# Nanobody design against a T9SS type A sorting domain-containing protein

The target is a T9SS type A sorting domain-containing protein from a Rhodothermaceae bacterium.

Target sequence: MRGARTSIQRDPAEIPNGFTLSQNYPNPFNPQTKIEFEMKDGGFAKLKVYDVLGREVATLVDEHLAAGKYTATFNAANTLASGTYVYQLEVAGHRLSGKMMLVK

Starting nanobody, numbered sequentially along the chain: EVQLVESGGGLVQPGGSLRLSCAASGSTSGVLMMAWYRQAPGKGRELVAGIWDDGDIIYADSVKGRFTISRDNAKNTLYLQMNSLRPEDTAVYYCAFLRIDPRNSDIRLYWGQGTLVTVSS

Here is the predicted structure of the unmutated complex.
Amino acid sequence: MRGARTSIQRDPAEIPNGFTLSQNYPNPFNPQTKIEFEMKDGGFAKLKVYDVLGREVATLVDEHLAAGKYTATFNAANTLASGTYVYQLEVAGHRLSGKMMLVK
Amino acid sequence: EVQLVESGGGLVQPGGSLRLSCAASGSTSGVLMMAWYRQAPGKGRELVAGIWDDGDIIYADSVKGRFTISRDNAKNTLYLQMNSLRPEDTAVYYCAFLRIDPRNSDIRLYWGQGTLVTVSS
């Protein structure tokens, strides 16, 4: 079972306007980057990373989260090649994605 | 449910050109990248060129300056113009769409059947 990671849950008094998924930072990265997202409503959240062959290489979030602002940390395994990766957030029927570049 | 049919492969001399086409039918909603991959004998599949949904275009280093990917949205067709072909470009070329599966939200690669390109004297 791949583990999910959520670094910080931000103060709920900062009410998000909607569901958002930010560009990872740093980008390009090696081997660590952070992905911020916002949830205006609570729900089951999945944040996964895929390579360009459509293979899932990590699950960063796979749990119920309250409304709020979150930061997930991705650490690329040593076995991953340099190149473009896709990250996708699914929460409450919303599907948001971005791409990021690993440069070793 | 999406179907991809490649055409335009064949035998060509080194230095020659080929234009590959990929006709898409079925639903194209949720596509993140439209791309060409290739597989040389005894090797795995590798990304050759792709057009992301935001319009960003990427190329493998080995083909930069020689290959051009493009799309005709009206015809739902993806193209690969291959110039200055070399023997190491010999491979089966596959059209593929990296797509969000509408049923379960997984990202999956949907493949065509492939078209053979042989670069030889």
């Amino acid at each position: 079972m791949r583990g999910a990671r959520t670094s910080i849950q931000r103060d709920p008094a900062e009410i998000p306007n909607g569901f958002t998924l930010s560009q990872n930072y740093p980008n390009p990265f090696n081997p660590q980057t952070k992905i911020e997202f916002e949830m205006k409503d609570g729900g089951f959240a999945k944040l996964k990373v895929y390579d360009v062959l459509g293979r899932e290489v990590a699950t960063l979030v796979d749990e119920h989260l309250a409304a709020g602002k979150y930061t997930a940390t991705f650490n690329a395994a040593n076995t991953l090649a340099s190149g473009t990766y896709v990250y996708q957030l699914e929460v409450a029927g919303h599907r948001l994605s971005g791409k990021m570049m690993l440069v070793k | 449910e999406v179907q991809l049919v490649e055409s335009g492969g064949g035998l060509v001399q080194p230095g020659g050109s080929l234009r590959l086409s990929c006709a898409a039918s079925g639903s194209t909603s949720g596509v993140l990248m439209m791309a060409w991959y290739r597989q040389a004998p005894g090797k795995g599949r590798e990304l050759v060129a792709g057009i992301w949904d935001d319009g960003d275009i990427i190329y493998a280093d080995s083909v930069k300056g020689r290959f051009t990917i493009s799309r005709d949205n009206a015809k739902n067709t993806l193209y690969l113009q291959m110039n200055s072909l070399r023997p190491e470009d010999t491979a089966v070329y596959y059209c593929a769409f990296l797509r969000i599966d509408p049923r379960n939200s997984d990202i999956r690669l949907y493949w065509g059947q492939g078209t053979l390109v042989t670069v030889s004297s």

All structures and effects on binding are computed, not measured.

## 1. Position 52

Replacing W with E at nanobody position 52, in CDR2, makes the modelled interaction much weaker. In the reference, initially the starting design, W52 packs against target V52, T84, V86 and K99. The mutant has no reliable pose, probably because a small charged group cannot cover this largely nonpolar patch.

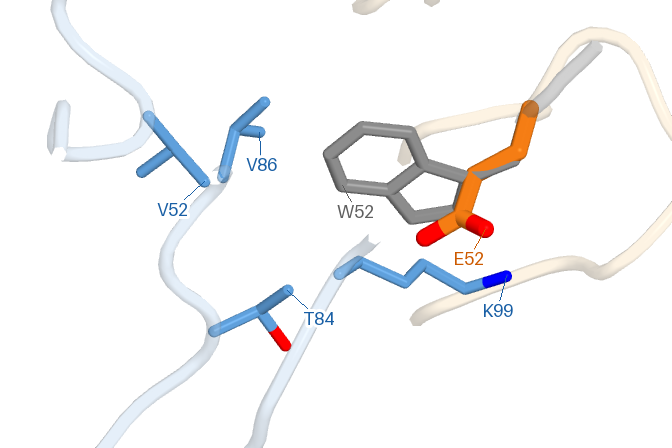
W to E at position 52, overlaid on the reference pose, with the old side chain gray, the new orange and target V52, T84, V86 and K99 blue. The close-ups each come from a single predicted structure, whose polar contacts are dashed; some don't hold up in repeat predictions, and the text doesn't count them.

## 2. Positions 100 and 106

Two CDR3 replacements, I to T at position 100 and D to N at position 106, give a mutant superior by the score. I100 only grazes target Q88 and R95, whereas T100 hydrogen-bonds to Q88. N106 loses the salt bridge to target K48, merely brushing K48 and Y50. The new bond may outweigh that loss, but neither replacement is tested alone. Both enter the reference.

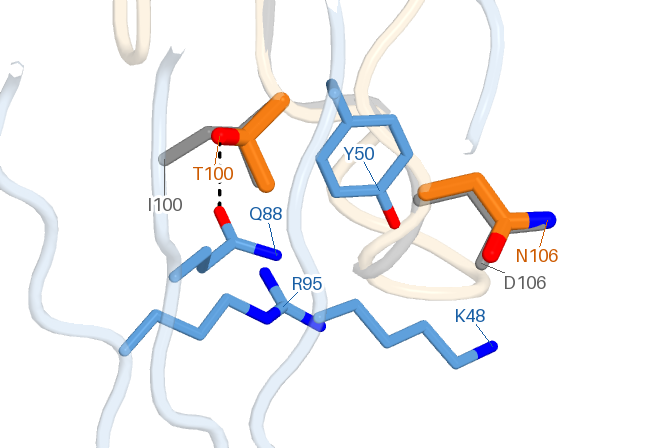
I to T at position 100 and D to N at position 106, with target K48, Y50, Q88 and R95.

## 3. Positions 101 and 109

With D to E at position 101 and L to F at position 109, both in CDR3, the modelled interaction weakens sharply. In the reference, D101 hardly reaches target R95, while L109 rests against target L53. Both replacements add bulk and may crowd the loop, although the mutant's placement is too uncertain to tell.

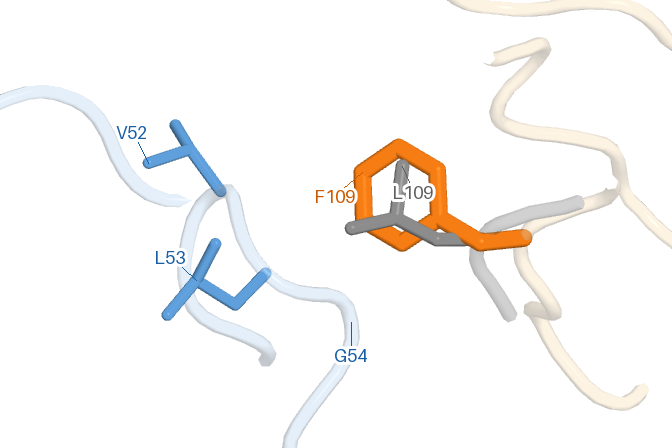
L to F at position 109, with target V52, L53 and G54.

## 4. Positions 98 and 105

The CDR3 mutant with L to Q at position 98 and S to E at position 105 is far inferior by the score. No dependable pose emerges. Reference L98 lies lightly against target V52, G54 and V86, a nonpolar setting that may disfavor an amide. S105 hydrogen-bonds to target E90 and R95 and, through its backbone, Q88. Glutamate here could be repelled by E90.

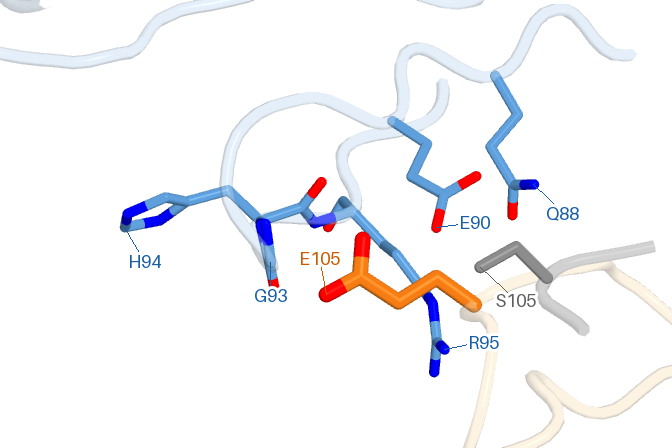
S to E at position 105, overlaid on the reference pose, with target Q88, E90 and R95.

## 5. Positions 98 and 109

Combining L to V at position 98 with L to I at position 109 greatly weakens the modelled interaction. The original leucines skim target V52, G54 and V86 and pack on target L53, respectively. Both replacements remain hydrophobic, yet the mutant finds no settled pose, which the contacts do not explain.

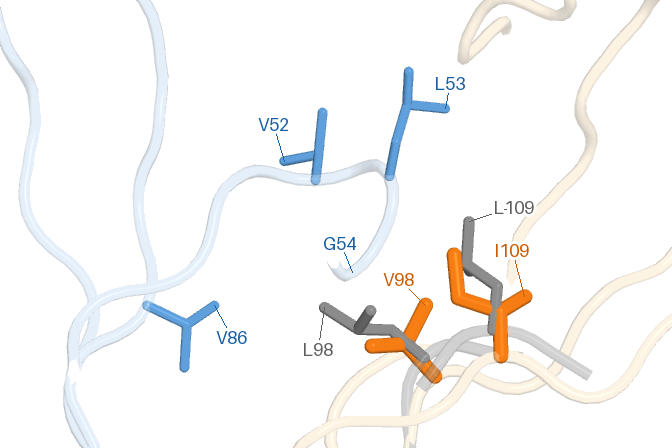
L to V at position 98 and L to I at position 109, with target V52, L53, G54 and V86.

## 6. Positions 105 and 109

The modelled interaction gets stronger with S to G at position 105 and L to V at position 109. G105 keeps the backbone bond to target Q88 but gives up serine's contacts with E90 and R95. V109 still meets target L53, now joined by nanobody framework residue W111. Smaller side chains may let CDR3 settle more closely, though their contributions cannot be separated. This mutant becomes the reference.

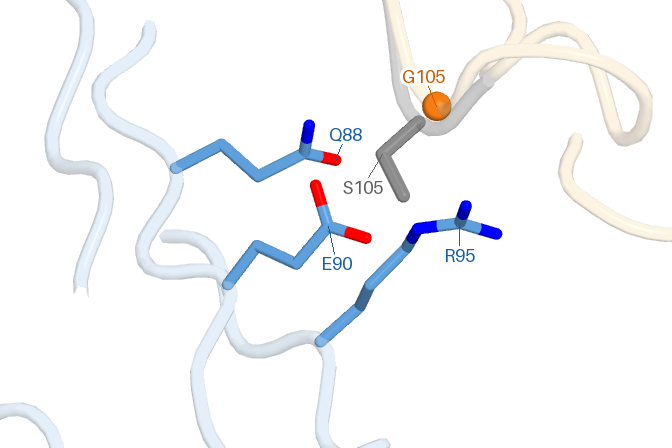
S to G at position 105, with target Q88, E90 and R95.

## 7. Positions 52 and 105

Pairing W to D at position 52 with G to E at position 105 is far inferior by the score. The mutant cannot be placed with confidence. It removes the ring covering target V52, T84, V86 and K99, and adds charge where glycine bonds to target Q88 through its backbone. Given mutant 1, the acid at position 52 could be sufficient explanation.

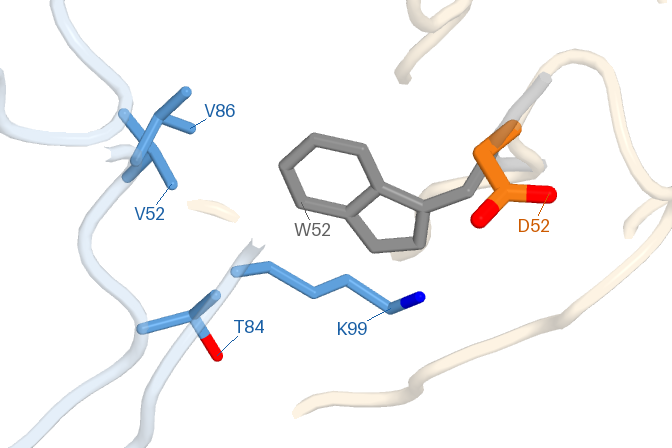
W to D at position 52, overlaid on the reference pose, with target V52, T84, V86 and K99.

## 8. Positions 52 and 106

W to F at position 52, together with N to S at position 106, leaves the modelled interaction about level. F52 retains target T84 and K99 but loses V52 and V86. Nanobody M33 picks up target V52, while W111 leaves target L53. Position 106 stays peripheral, with serine brushing only target Y50. A smaller aromatic ring seems tolerable, but the reference stands.

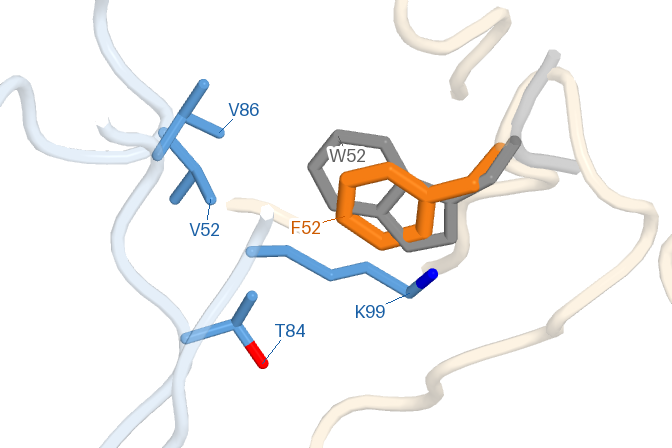
W to F at position 52, with target V52, T84, V86 and K99.

## 9. Positions 32 and 107

A much weaker modelled interaction follows L to W at position 32, in CDR1, and I to L at position 107, in CDR3. L32 only skims target V86 and S97, whereas W32 packs on S97. L107 keeps isoleucine's packing on target Y50 and V86 and adds a backbone hydrogen bond to Y50, but loses Q88. That loss or tryptophan's bulk may outweigh the added contacts.

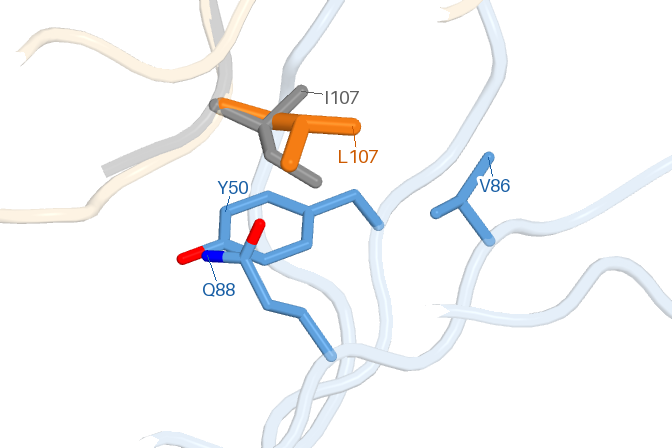
I to L at position 107, with target Y50, V86 and Q88.

## 10. Positions 107 and 109

By the score, I to T at position 107 with V to I at position 109 is greatly inferior. The mutant's position on the target is unresolved. Threonine offers less nonpolar surface to target Y50, V86 and Q88, and isoleucine may fit poorly where valine meets target L53. Either could be responsible.

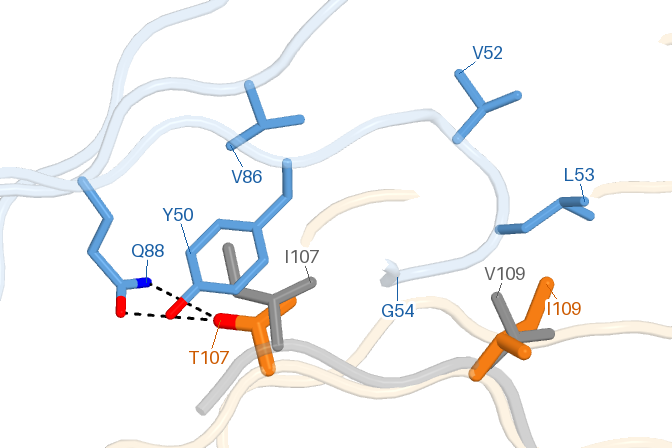
I to T at position 107 and V to I at position 109, with target Y50, L53, V86 and Q88.

## 11. Positions 106 and 109

Introducing N to R at position 106 and V to E at position 109 makes the modelled interaction far weaker. No trustworthy pose remains, but both charges look unfavorable. Arginine would sit near positive target K48, which asparagine lightly touches, and glutamate would replace valine against hydrophobic target L53.

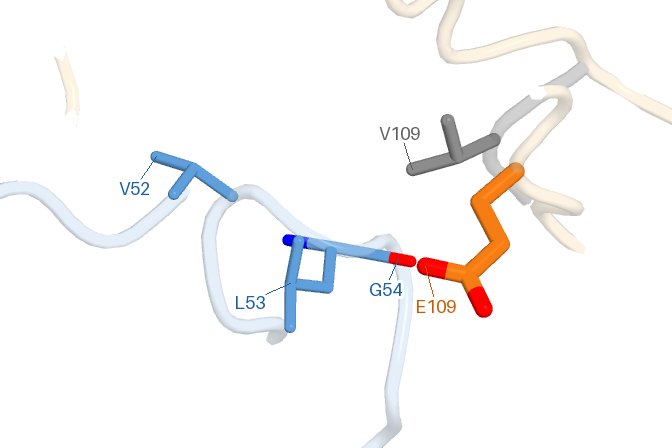
V to E at position 109, with target V52, L53 and G54.

## 12. Position 58

The single replacement I to E at position 58, in CDR2, is superior by the score. Isoleucine scarcely contacts target T84, whereas glutamate hydrogen-bonds to it. Nanobody M33 also gains packing on target V52. A carboxylate is a natural partner for threonine's hydroxyl, which probably contributes to the gain. E58 joins the reference.

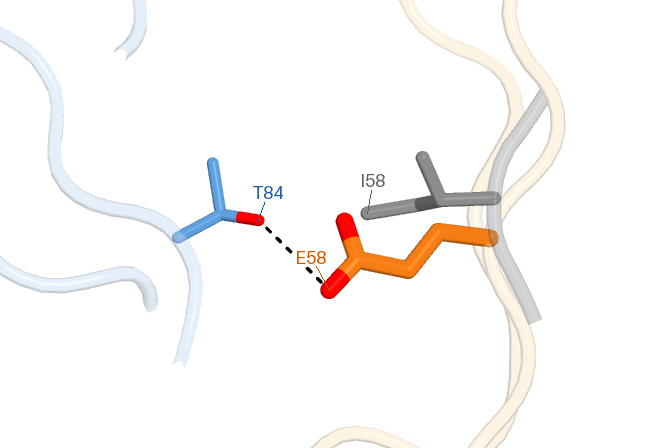
I to E at position 58, with target T84.

## 13. Position 109

On its own, V to F at position 109 weakens the modelled interaction drastically. Valine packs against target L53, but phenylalanine yields no credible pose. Since leucine also fits in earlier designs, the site probably accepts certain aliphatic shapes but lacks room for a ring. This could also explain mutant 3.

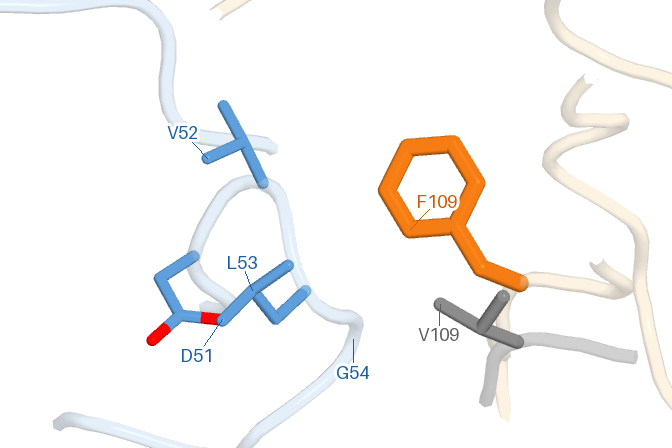
V to F at position 109, with target D51, V52, L53 and G54.

## 14. Position 100

The mutant with T to N at position 100 is comparable by the score. Both residues hydrogen-bond to target Q88 and pack against R95, suggesting that either small polar side chain serves. The reference keeps T100.

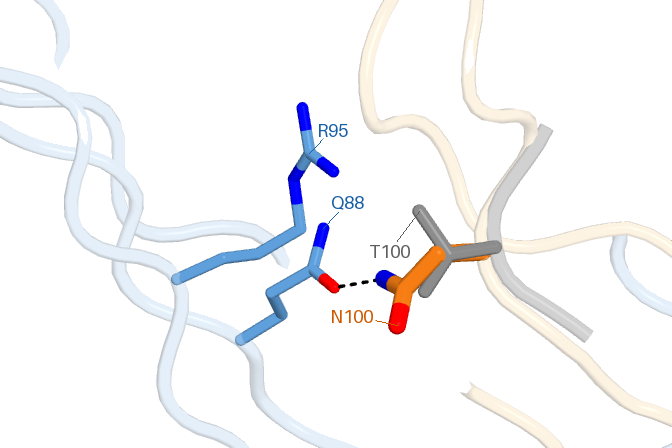
T to N at position 100, with target Q88 and R95.

## 15. Positions 105 and 107

With G to S at position 105 and I to G at position 107, the modelled interaction becomes much weaker. The mutant lacks a convincing pose. In the current reference, G105 only grazes target Q88 and R95, and earlier designs accommodate serine there. The likelier cause is removing the isoleucine that covers target Y50, V86 and Q88.

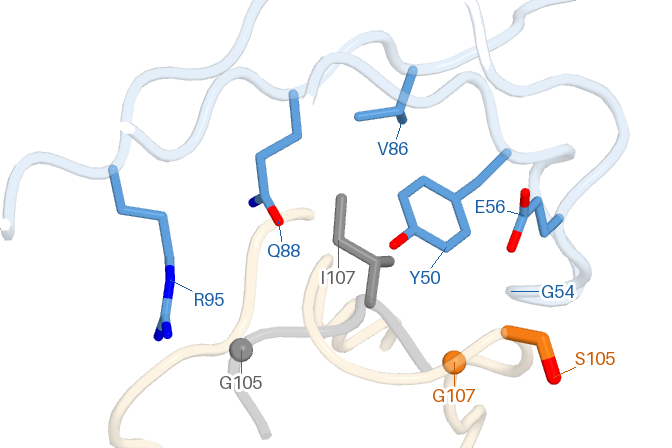
G to S at position 105 and I to G at position 107, with target Y50, V86, Q88 and R95.

## 16. Position 28

Replacing T with F at position 28, in CDR1, leaves the modelled interaction essentially unchanged. Neither residue makes a persistent target contact, so the ring presumably has nothing to pack against. The reference retains T28.

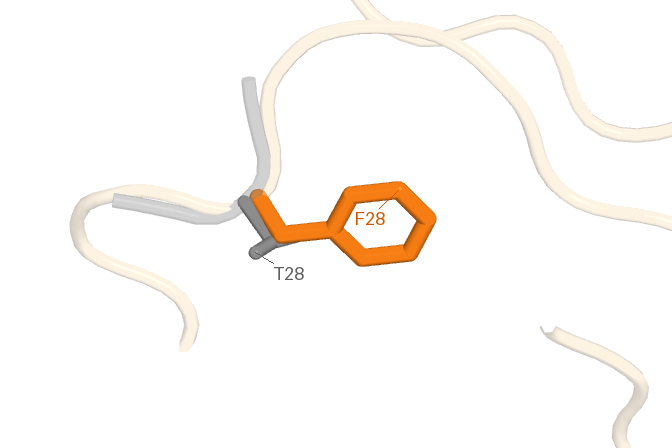
T to F at position 28, with no target residue close enough to draw.

## The resulting design

Mutant 12 is the best overall, carrying E58, T100, G105, N106 and V109. It is far superior to the start by the score, and its interface is confidently predicted.

Final sequence: EVQLVESGGGLVQPGGSLRLSCAASGSTSGVLMMAWYRQAPGKGRELVAGIWDDGDIEYADSVKGRFTISRDNAKNTLYLQMNSLRPEDTAVYYCAFLRTDPRNGNIRVYWGQGTLVTVSS

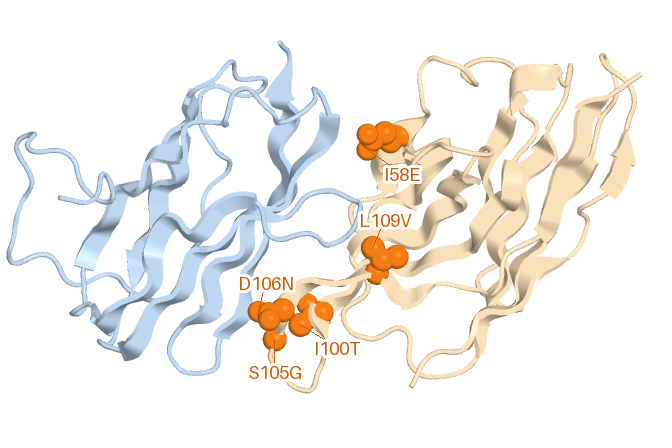
The final complex, with the target pale blue, the nanobody pale orange and side chains that differ from the start as orange spheres.

## What the target wants

The predictions favor nonpolar cover for target Y50, V52, L53 and V86. Nanobody position 52 suits an aromatic ring, position 107 isoleucine, and position 109 valine or leucine. M33, Y37, L47 and W111 complete the packing on target V52 and L53, and Y37 also hydrogen-bonds to the V52 backbone.

Around this patch, the models favor polar partners: E58 for target T84, and threonine or asparagine at position 100 for target Q88. Nanobody D54 and D56, never varied, form salt bridges with target K99. In the final model, N106 hydrogen-bonds to target K48 and Y50. Glycine or serine fits position 105.

The clearest predicted liabilities are an acid at position 52 and phenylalanine at position 109. Replacing L98 or I107, or introducing W32, E105, R106, I109 or E109, also accompanies much weaker predicted binding, but only in double mutants, so individual blame remains uncertain.